The target is an MmcQ/YjbR family DNA-binding protein from a Chloroflexota bacterium: MPEFTHDPEMEPVLDNLMAGMPHVTKGKMFGYPGYKVNGKLAVGLFDVGLTAKVGAEKAQEVIGQPGVQAFEPMPGRVWKDWVHIVEDNLDDYAKHRALYEFAVQYVAENG

The starting binder is a nanobody: DVQLQASGGGSVQAGGSLRLSCVASQNLSDFTMVGWYRQVPGSQRERVALIRVDGEIYAGSVEGRFTISRDNAKNSIYLQMNNLKPEDSAVYYCRAADKEVYWGQGTQVTVSS

The two are predicted to dock like this:
């Protein structure tokens, strides 16, 4: 896997969002800082924003809402269980807290 | 020590254009992301445009009106702002990032009705 970039300013944002989240540990997957449940990544950094593994059904439901788009880490390769969260203002990432919580629960139950 | 010097702000009428410039103290290839943010008093800084490995990304409010570019030979990043609106009035900051984030001083853009 090629190393993907991330915006270093987003790491404190992610850390703050996940600070009260139970059962997560900070780690990395393929050079991406992120938060894991049982060793598996649930929420991470990618490009200018965040990613969250929510499962294909939930992803299909929420993609297209403001700030929530399909996760396509490589051209032509959509990861159907994941969403990419991109906001122009850093304060707006908190609006998606329910989605980060859902991702933690999803990964805890489904891996 | 990274230094970024922004310029090109000013006052224009709505519908007008401005071009912002930012000169970096080192090669632009040393950074993984370069671009522009803006700030209105009482609000947090907002991403306007960035260049990174996947190309350019723009805030929805400026897409189609603003164009970011870079000139590696001049260590410079530019923001061409067309069809300016009063809501584009802000202090605009040049930004570069590698493992850390570096900010230039702001340049004021004021758009009159």
């Amino acid at each position: 896997m090629p190393e993907f970039t991330h915006d270093p300013e987003m790491e404190p944002v992610l850390d703050n969002l996940m600070a009260g989240m139970p059962h997560v540990t900070k780690g990395k997957m393929f050079g991406y800082p992120g938060y894991k449940v049982n060793g598996k990544l649930a929420v991470g950094l990618f490009d200018v924003g965040l990613t969250a593994k929510v499962g294909a059904e939930k992803a299909q439901e929420v993609i297209g809402q403001p700030g929530v788009q399909a996760f396509e880490p490589m051209p032509g390769r959509v990861w159907k269980d994941w969403v990419h969260i991109v906001e122009d203002n850093l304060d707006d990432y908190a609006k998606h807290r329910a989605l980060y919580e859902f991702a933690v629960q999803y990964v805890a139950e489904n891996g | 020590d990274v230094q970024l010097q922004a310029s090109g702000g000013g006052s224009v009428q709505a519908g007008g254009s401005l071009r912002l410039s930012c000169v970096a103290s080192q090669n632009l290839s040393d950074f993984t992301m370069v671009g522009w943010y803006r700030q209105v008093p009482g609000s947090q800084r907002e991403r306007v445009a960035l260049i990174r490995v996947d190309g350019e990304i723009y805030a929805g409010s400026v897409e189609g009106r603003f164009t970011i570019s870079r000139d590696n030979a001049k260590n410079s990043i530019y923001l061409q702002m067309n069809n300016l609106k009063p809501e584009d009035s802000a202090v605009y900051y040049c930004r570069a990032a590698d493992k850390e984030v570096y900010w230039g001083q702001g340049t004021q853009v004021t758009v009159s009705s």

The site is an acidic surface formed mainly by the target's Thr5 to Glu9, Phe46 to Val48 and Val86 to Asp88. At the start, the binder's Arg47 forms a salt bridge with Asp88, its Arg52 with Asp47, and its Arg95 with Asp7 and Glu9. Numbering runs sequentially along each chain rather than by an antibody scheme. All structures here are computed, so every effect on binding is a prediction, not a measurement.

What happens with histidine in place of the binder's Thr32 and methionine in place of its Asp54? Predicted binding is much stronger, and this design becomes the current lead. His32, in CDR1, rests against the target's Thr5, where threonine had no lasting contact. In CDR2, Asp54 sat near the target's likewise negative Asp47, and methionine packs there uncharged. Relief of repulsion probably helps, though the substitutions share the credit. The binder's Glu46 also leaves the target's Asp88, and its Gln44 leaves Asp91.

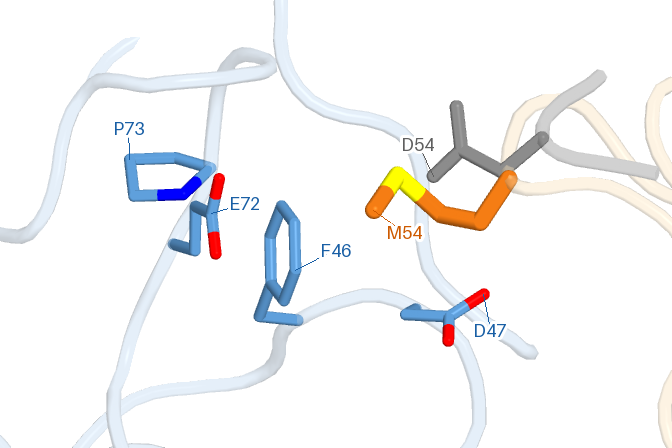
Methionine in place of Asp54 near the target's Phe46 and Asp47, with the old side chain gray, the new one orange and target residues blue. Each close-up shows one of several predicted models, with close polar atoms joined by dashes; the description keeps to bonds found in a majority of the models.

How does the binder fare with glycine in place of Met54 and asparagine in place of Asp98? It comes out behind in the prediction. Glycine gives up the packing on the target's Asp47, the likelier cause, since position 98 in CDR3 only grazes the target's Pro8 either way.

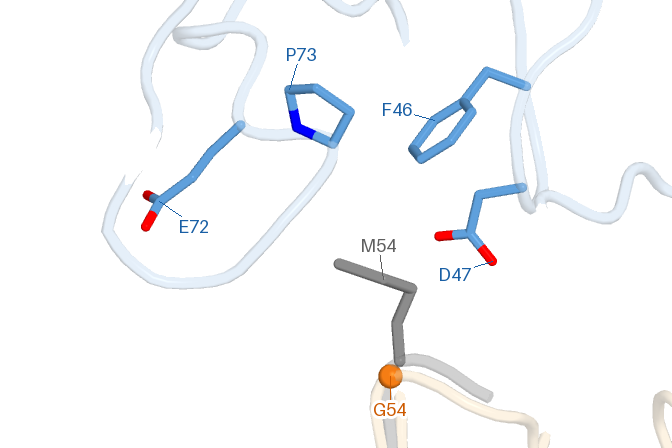
Glycine in place of Met54, near the target's Phe46 and Asp47.

What about tyrosine in place of Arg52 and lysine in place of Arg95? Predicted binding is far weaker, and the complex cannot be modeled reliably. Tyrosine cannot reproduce the salt bridge from CDR2 to the target's Asp47. Lysine stays positive, but may span the target's Asp7 and Glu9 less well than arginine's broad tip.

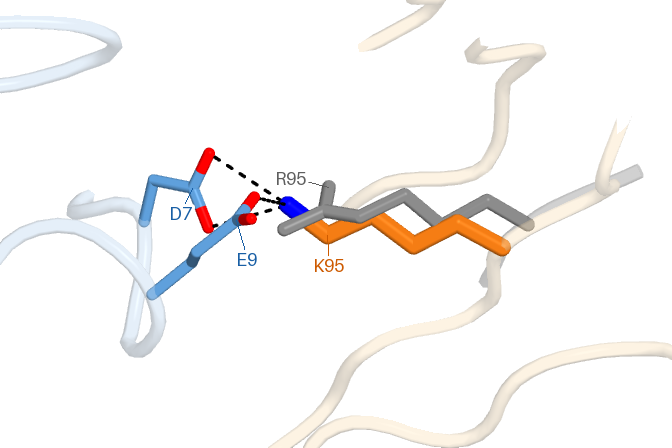
Lysine in place of Arg95, beside the target's Asp7 and Glu9.

And phenylalanine in place of Arg52, with tyrosine in place of Arg95? The pair is predicted to be strongly deleterious, again leaving the binder's placement uncertain. Neither ring offers a positive charge to the target's Asp47, Asp7 or Glu9.

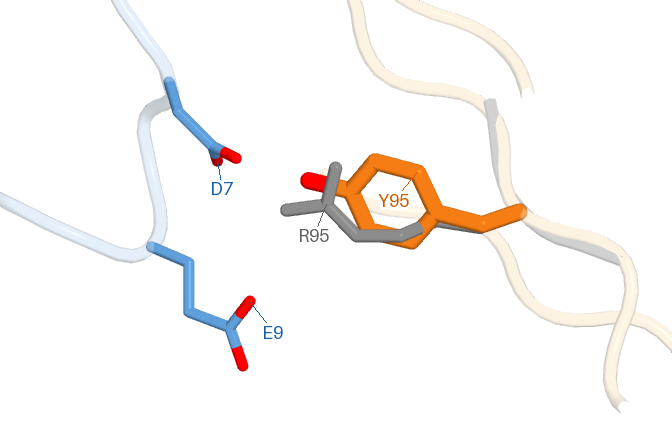
Tyrosine in place of Arg95, laid onto the earlier design's pose beside the target's Asp7 and Glu9.

What follows from proline in place of Ala59 and phenylalanine in place of Arg95? This variant falls far behind in the prediction, with no dependable binding geometry. Phenylalanine can neither pair with nor hydrogen-bond to the target's acids. Proline might also distort the backbone beside the binder's Gly60, which hydrogen-bonds to the target's Asp88.

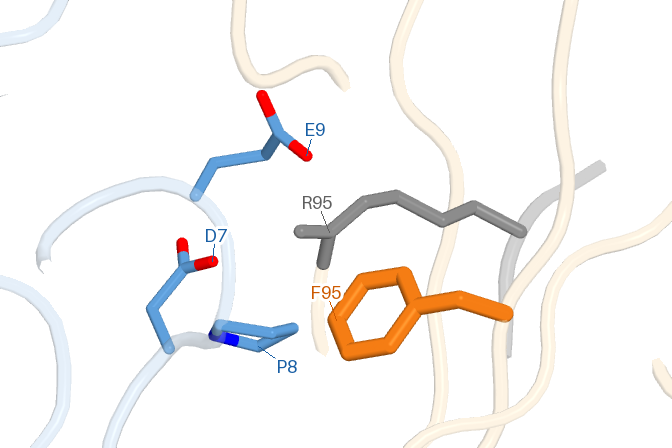
Phenylalanine in place of Arg95, near the target's Asp7, Pro8 and Glu9.

Suppose isoleucine goes in place of Val53 and glycine in place of Met54? Predicted binding is much weaker. Isoleucine only brushes the target's Thr5, as valine did, while glycine again forfeits the contact with Asp47. The binder's Arg47 also trades a hydrogen bond to the target's Glu87 backbone for one to Asp88.

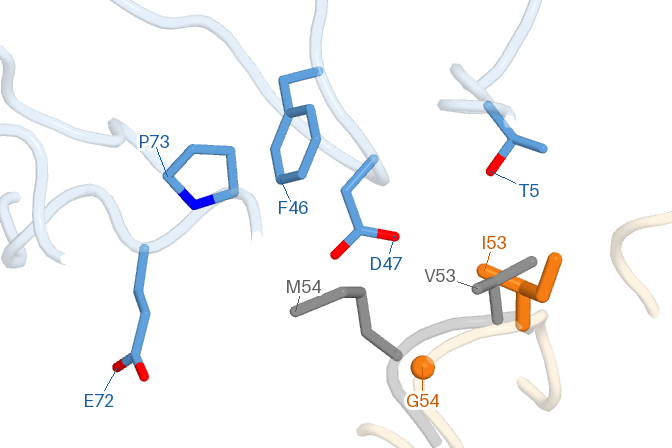
Isoleucine in place of Val53 and glycine in place of Met54, near the target's Thr5, Phe46 and Asp47.

What does the next trial show, with asparagine in place of Arg52 and methionine in place of Glu100? A large loss of binding is predicted, and no trustworthy arrangement emerges. Glu100 hardly reached the target's Pro8, so suspicion falls on the short, neutral asparagine, which cannot form a salt bridge with Asp47.

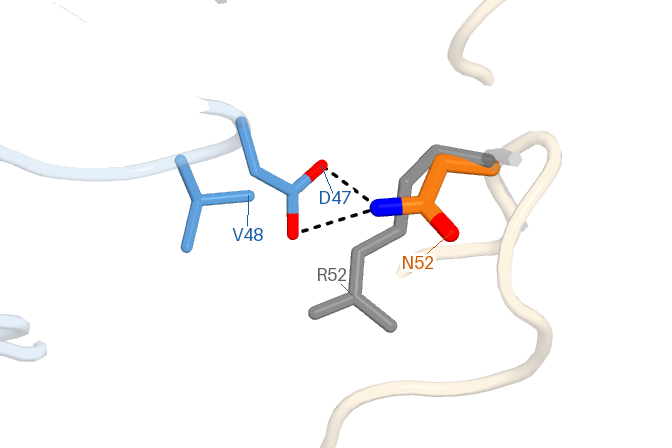
Asparagine in place of Arg52, beside the target's Asp47 and Val48.

How do tyrosine in place of Arg95 and methionine in place of Asp98 compare? Together they are predicted to be about neutral, and the current lead stays. Tyr95 loses the salt bridges but packs on the target's Asp7 and Glu9, hydrogen-bonding to Asp7 and to Glu9's backbone. Met98 remains marginal, while the binder's Tyr37 and Gln44 gain hydrogen bonds to the target's Asp7 and Asp91. These contacts may compensate, which suggests that the earlier Tyr95 variant suffered mainly from losing Arg52.

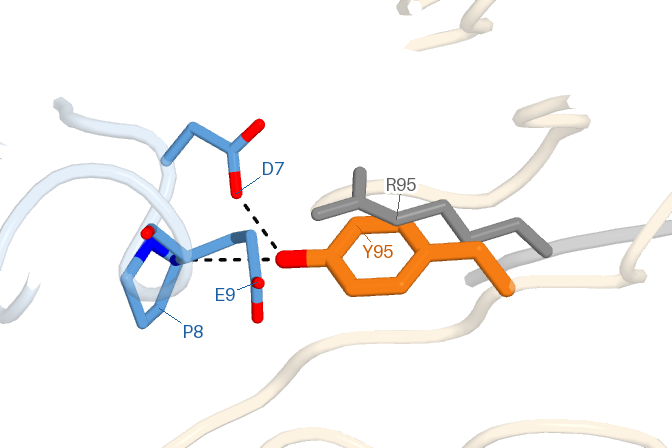
Tyrosine in place of Arg95, near the target's Asp7, Pro8 and Glu9.

What of lysine in place of Arg52 and asparagine in place of Ala59? The prediction puts this design far behind, without a reliable docked structure. Charge alone may not satisfy the target's Asp47, since lysine lacks arginine's reach and paired hydrogen bonding. Asparagine, replacing an alanine at the edge of the target's Asp88, could also contribute.

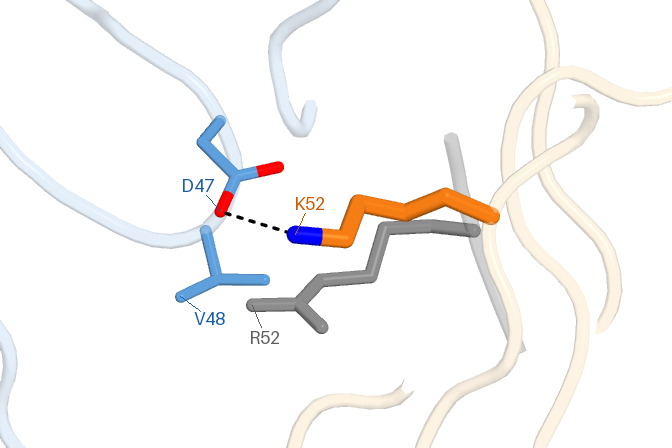
Lysine in place of Arg52, beside the target's Asp47 and Val48.

Where do tryptophan in place of Val53 and valine in place of Ile57 leave the binder? Its predicted binding is far weaker. Trp53 gains packing and a hydrogen bond with the target's Thr5, but the shorter Val57 nearly loses touch with Val48. That lost hydrophobic contact or the ring's bulk may outweigh the gain.

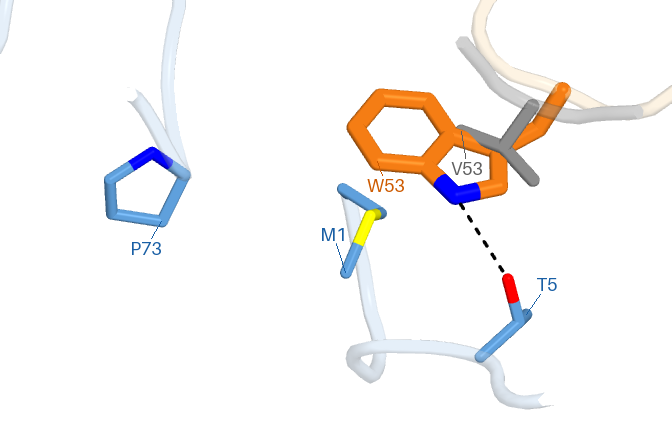
Tryptophan in place of Val53, near the target's Met1, Thr5 and Pro73.

What is the effect of leucine in place of Ala59 and threonine in place of Lys99? The pair is predicted to be beneficial and is carried forward in the current lead. Leucine, in CDR2, packs against the target's Asp88, which alanine scarcely reached. Position 99 stays at the fringe of Pro8, so the added packing is the likelier explanation, although neither substitution is tested alone.

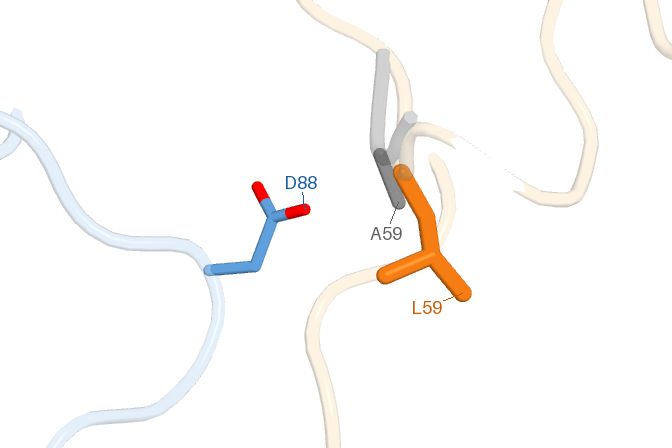
Leucine in place of Ala59, beside the target's Asp88.

What comes of leucine in place of Val53 and methionine in place of Asp98? Predicted binding is weaker. Leucine loses valine's light contact with the target's Glu3 and Thr5, and position 98 still just skims Pro8. Such small changes do not clearly explain the result.

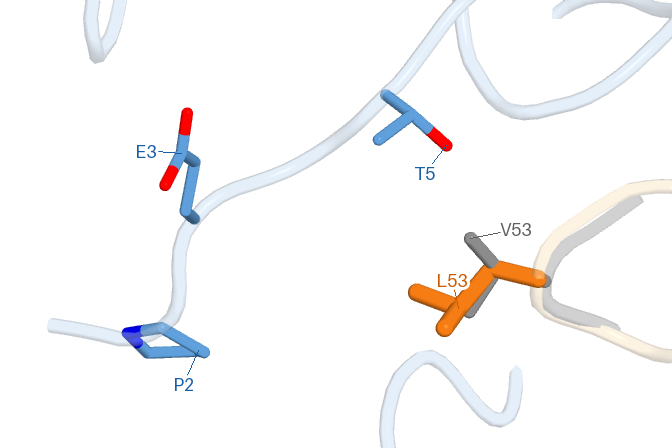
Leucine in place of Val53, near the target's Pro2, Glu3 and Thr5.

How about leucine in place of Ile57 and phenylalanine in place of Leu59? They come out far behind in the prediction. Both pack on the target's Val48, and Phe59 keeps contact with Asp88. However, the binder's Arg47 abandons Glu87 and Asp88 for Asp7 and the Val48 backbone, and its Arg52 loses packing on Asp47. The added bulk may displace better interactions.

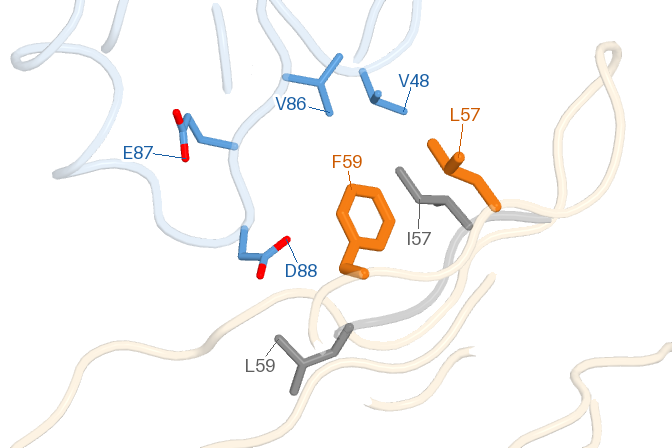
Leucine in place of Ile57 and phenylalanine in place of Leu59, near the target's Val48 and Asp88.

What if the binder has glycine in place of Met54 and aspartate in place of Glu100? These substitutions are predicted to be strongly deleterious. Met54 now packs on both Phe46 and Asp47 of the target, and glycine holds neither. Position 100 keeps its charge and faint contact with Pro8, pointing to methionine's removal as the main cost.

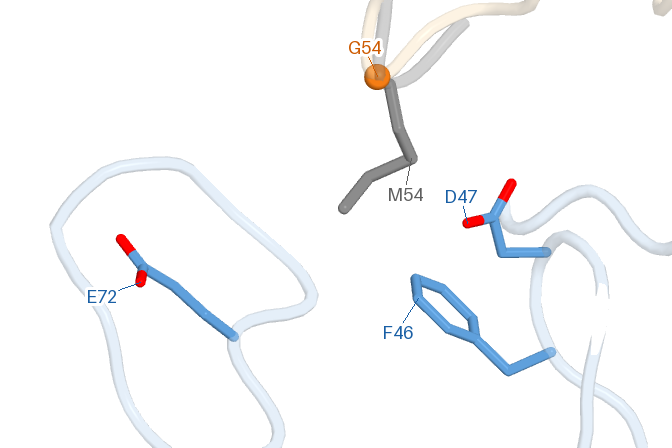
Glycine in place of Met54, near the target's Phe46, Asp47 and Glu72.

What results from valine in place of Leu50 and leucine in place of Val53? The design comes out behind in the prediction. These CDR2 positions lose slight contacts with the target's Val48 and Glu3 respectively, while the binder's Met33 and Ile57 gain packing on Val48. The contacts give no clear reason for the decline.

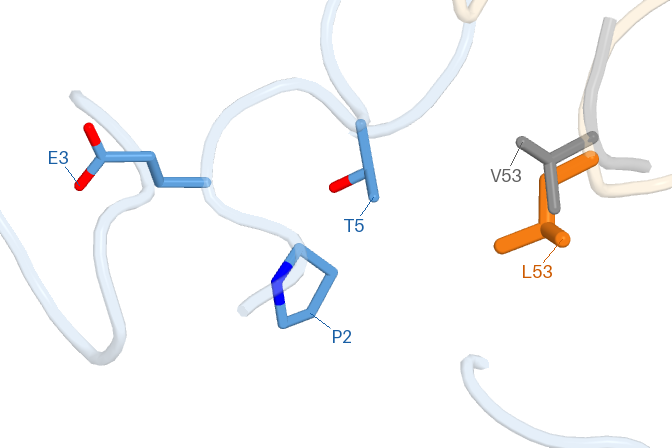
Leucine in place of Val53, beside the target's Pro2, Glu3 and Thr5.

And with glycine in place of Met54 and alanine in place of Leu59? Predicted binding is much weaker. Packing on the target's Phe46 and Asp47 disappears, and that on Asp88 dwindles. The binder's Ile57 settles against Val48, apparently too little to compensate.

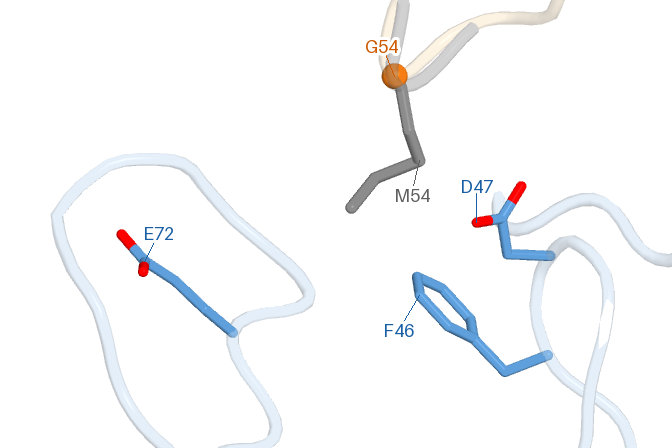
Glycine in place of Met54, beside the target's Phe46 and Asp47.

The best design overall carries His32, Met54, Leu59 and Thr99. It is modeled with a confident interface and predicted to bind far more strongly than the starting nanobody: DVQLQASGGGSVQAGGSLRLSCVASQNLSDFHMVGWYRQVPGSQRERVALIRVMGEIYLGSVEGRFTISRDNAKNSIYLQMNNLKPEDSAVYYCRAADTEVYWGQGTQVTVSS

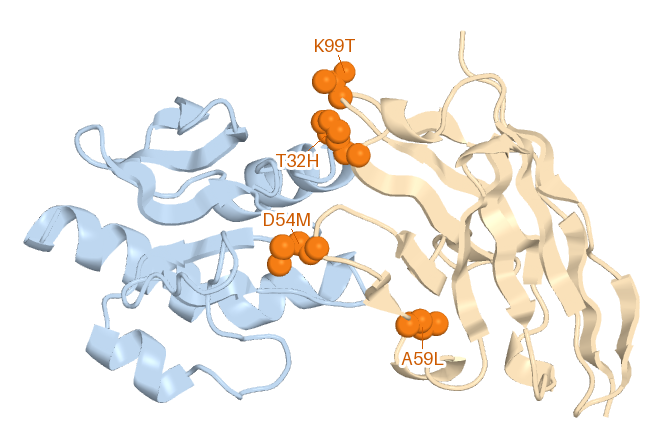
The final complex, with the target pale blue, the binder pale orange and side chains that differ from the start as orange spheres.

For this target, the predictions favor positive charges on its acidic residues, flanked by uncharged packing. On the binder, that means Arg52 facing Asp47, Arg47 facing Asp88, and Arg95 facing Asp7 and Glu9, although tyrosine at 95 holds level in one pairing. They also favor methionine at 54 over the target's Phe46 and Asp47, leucine at 59 against Asp88, and histidine at 32 against Thr5. The binder's Met33, Gly60 and Val101 complete the interface.

The predictions argue against replacing Arg52, even with lysine, against an acid or glycine at 54, and against larger residues at 53 or extra bulk around 57 and 59. Because substitutions come in pairs, the preferences at single positions remain inferences.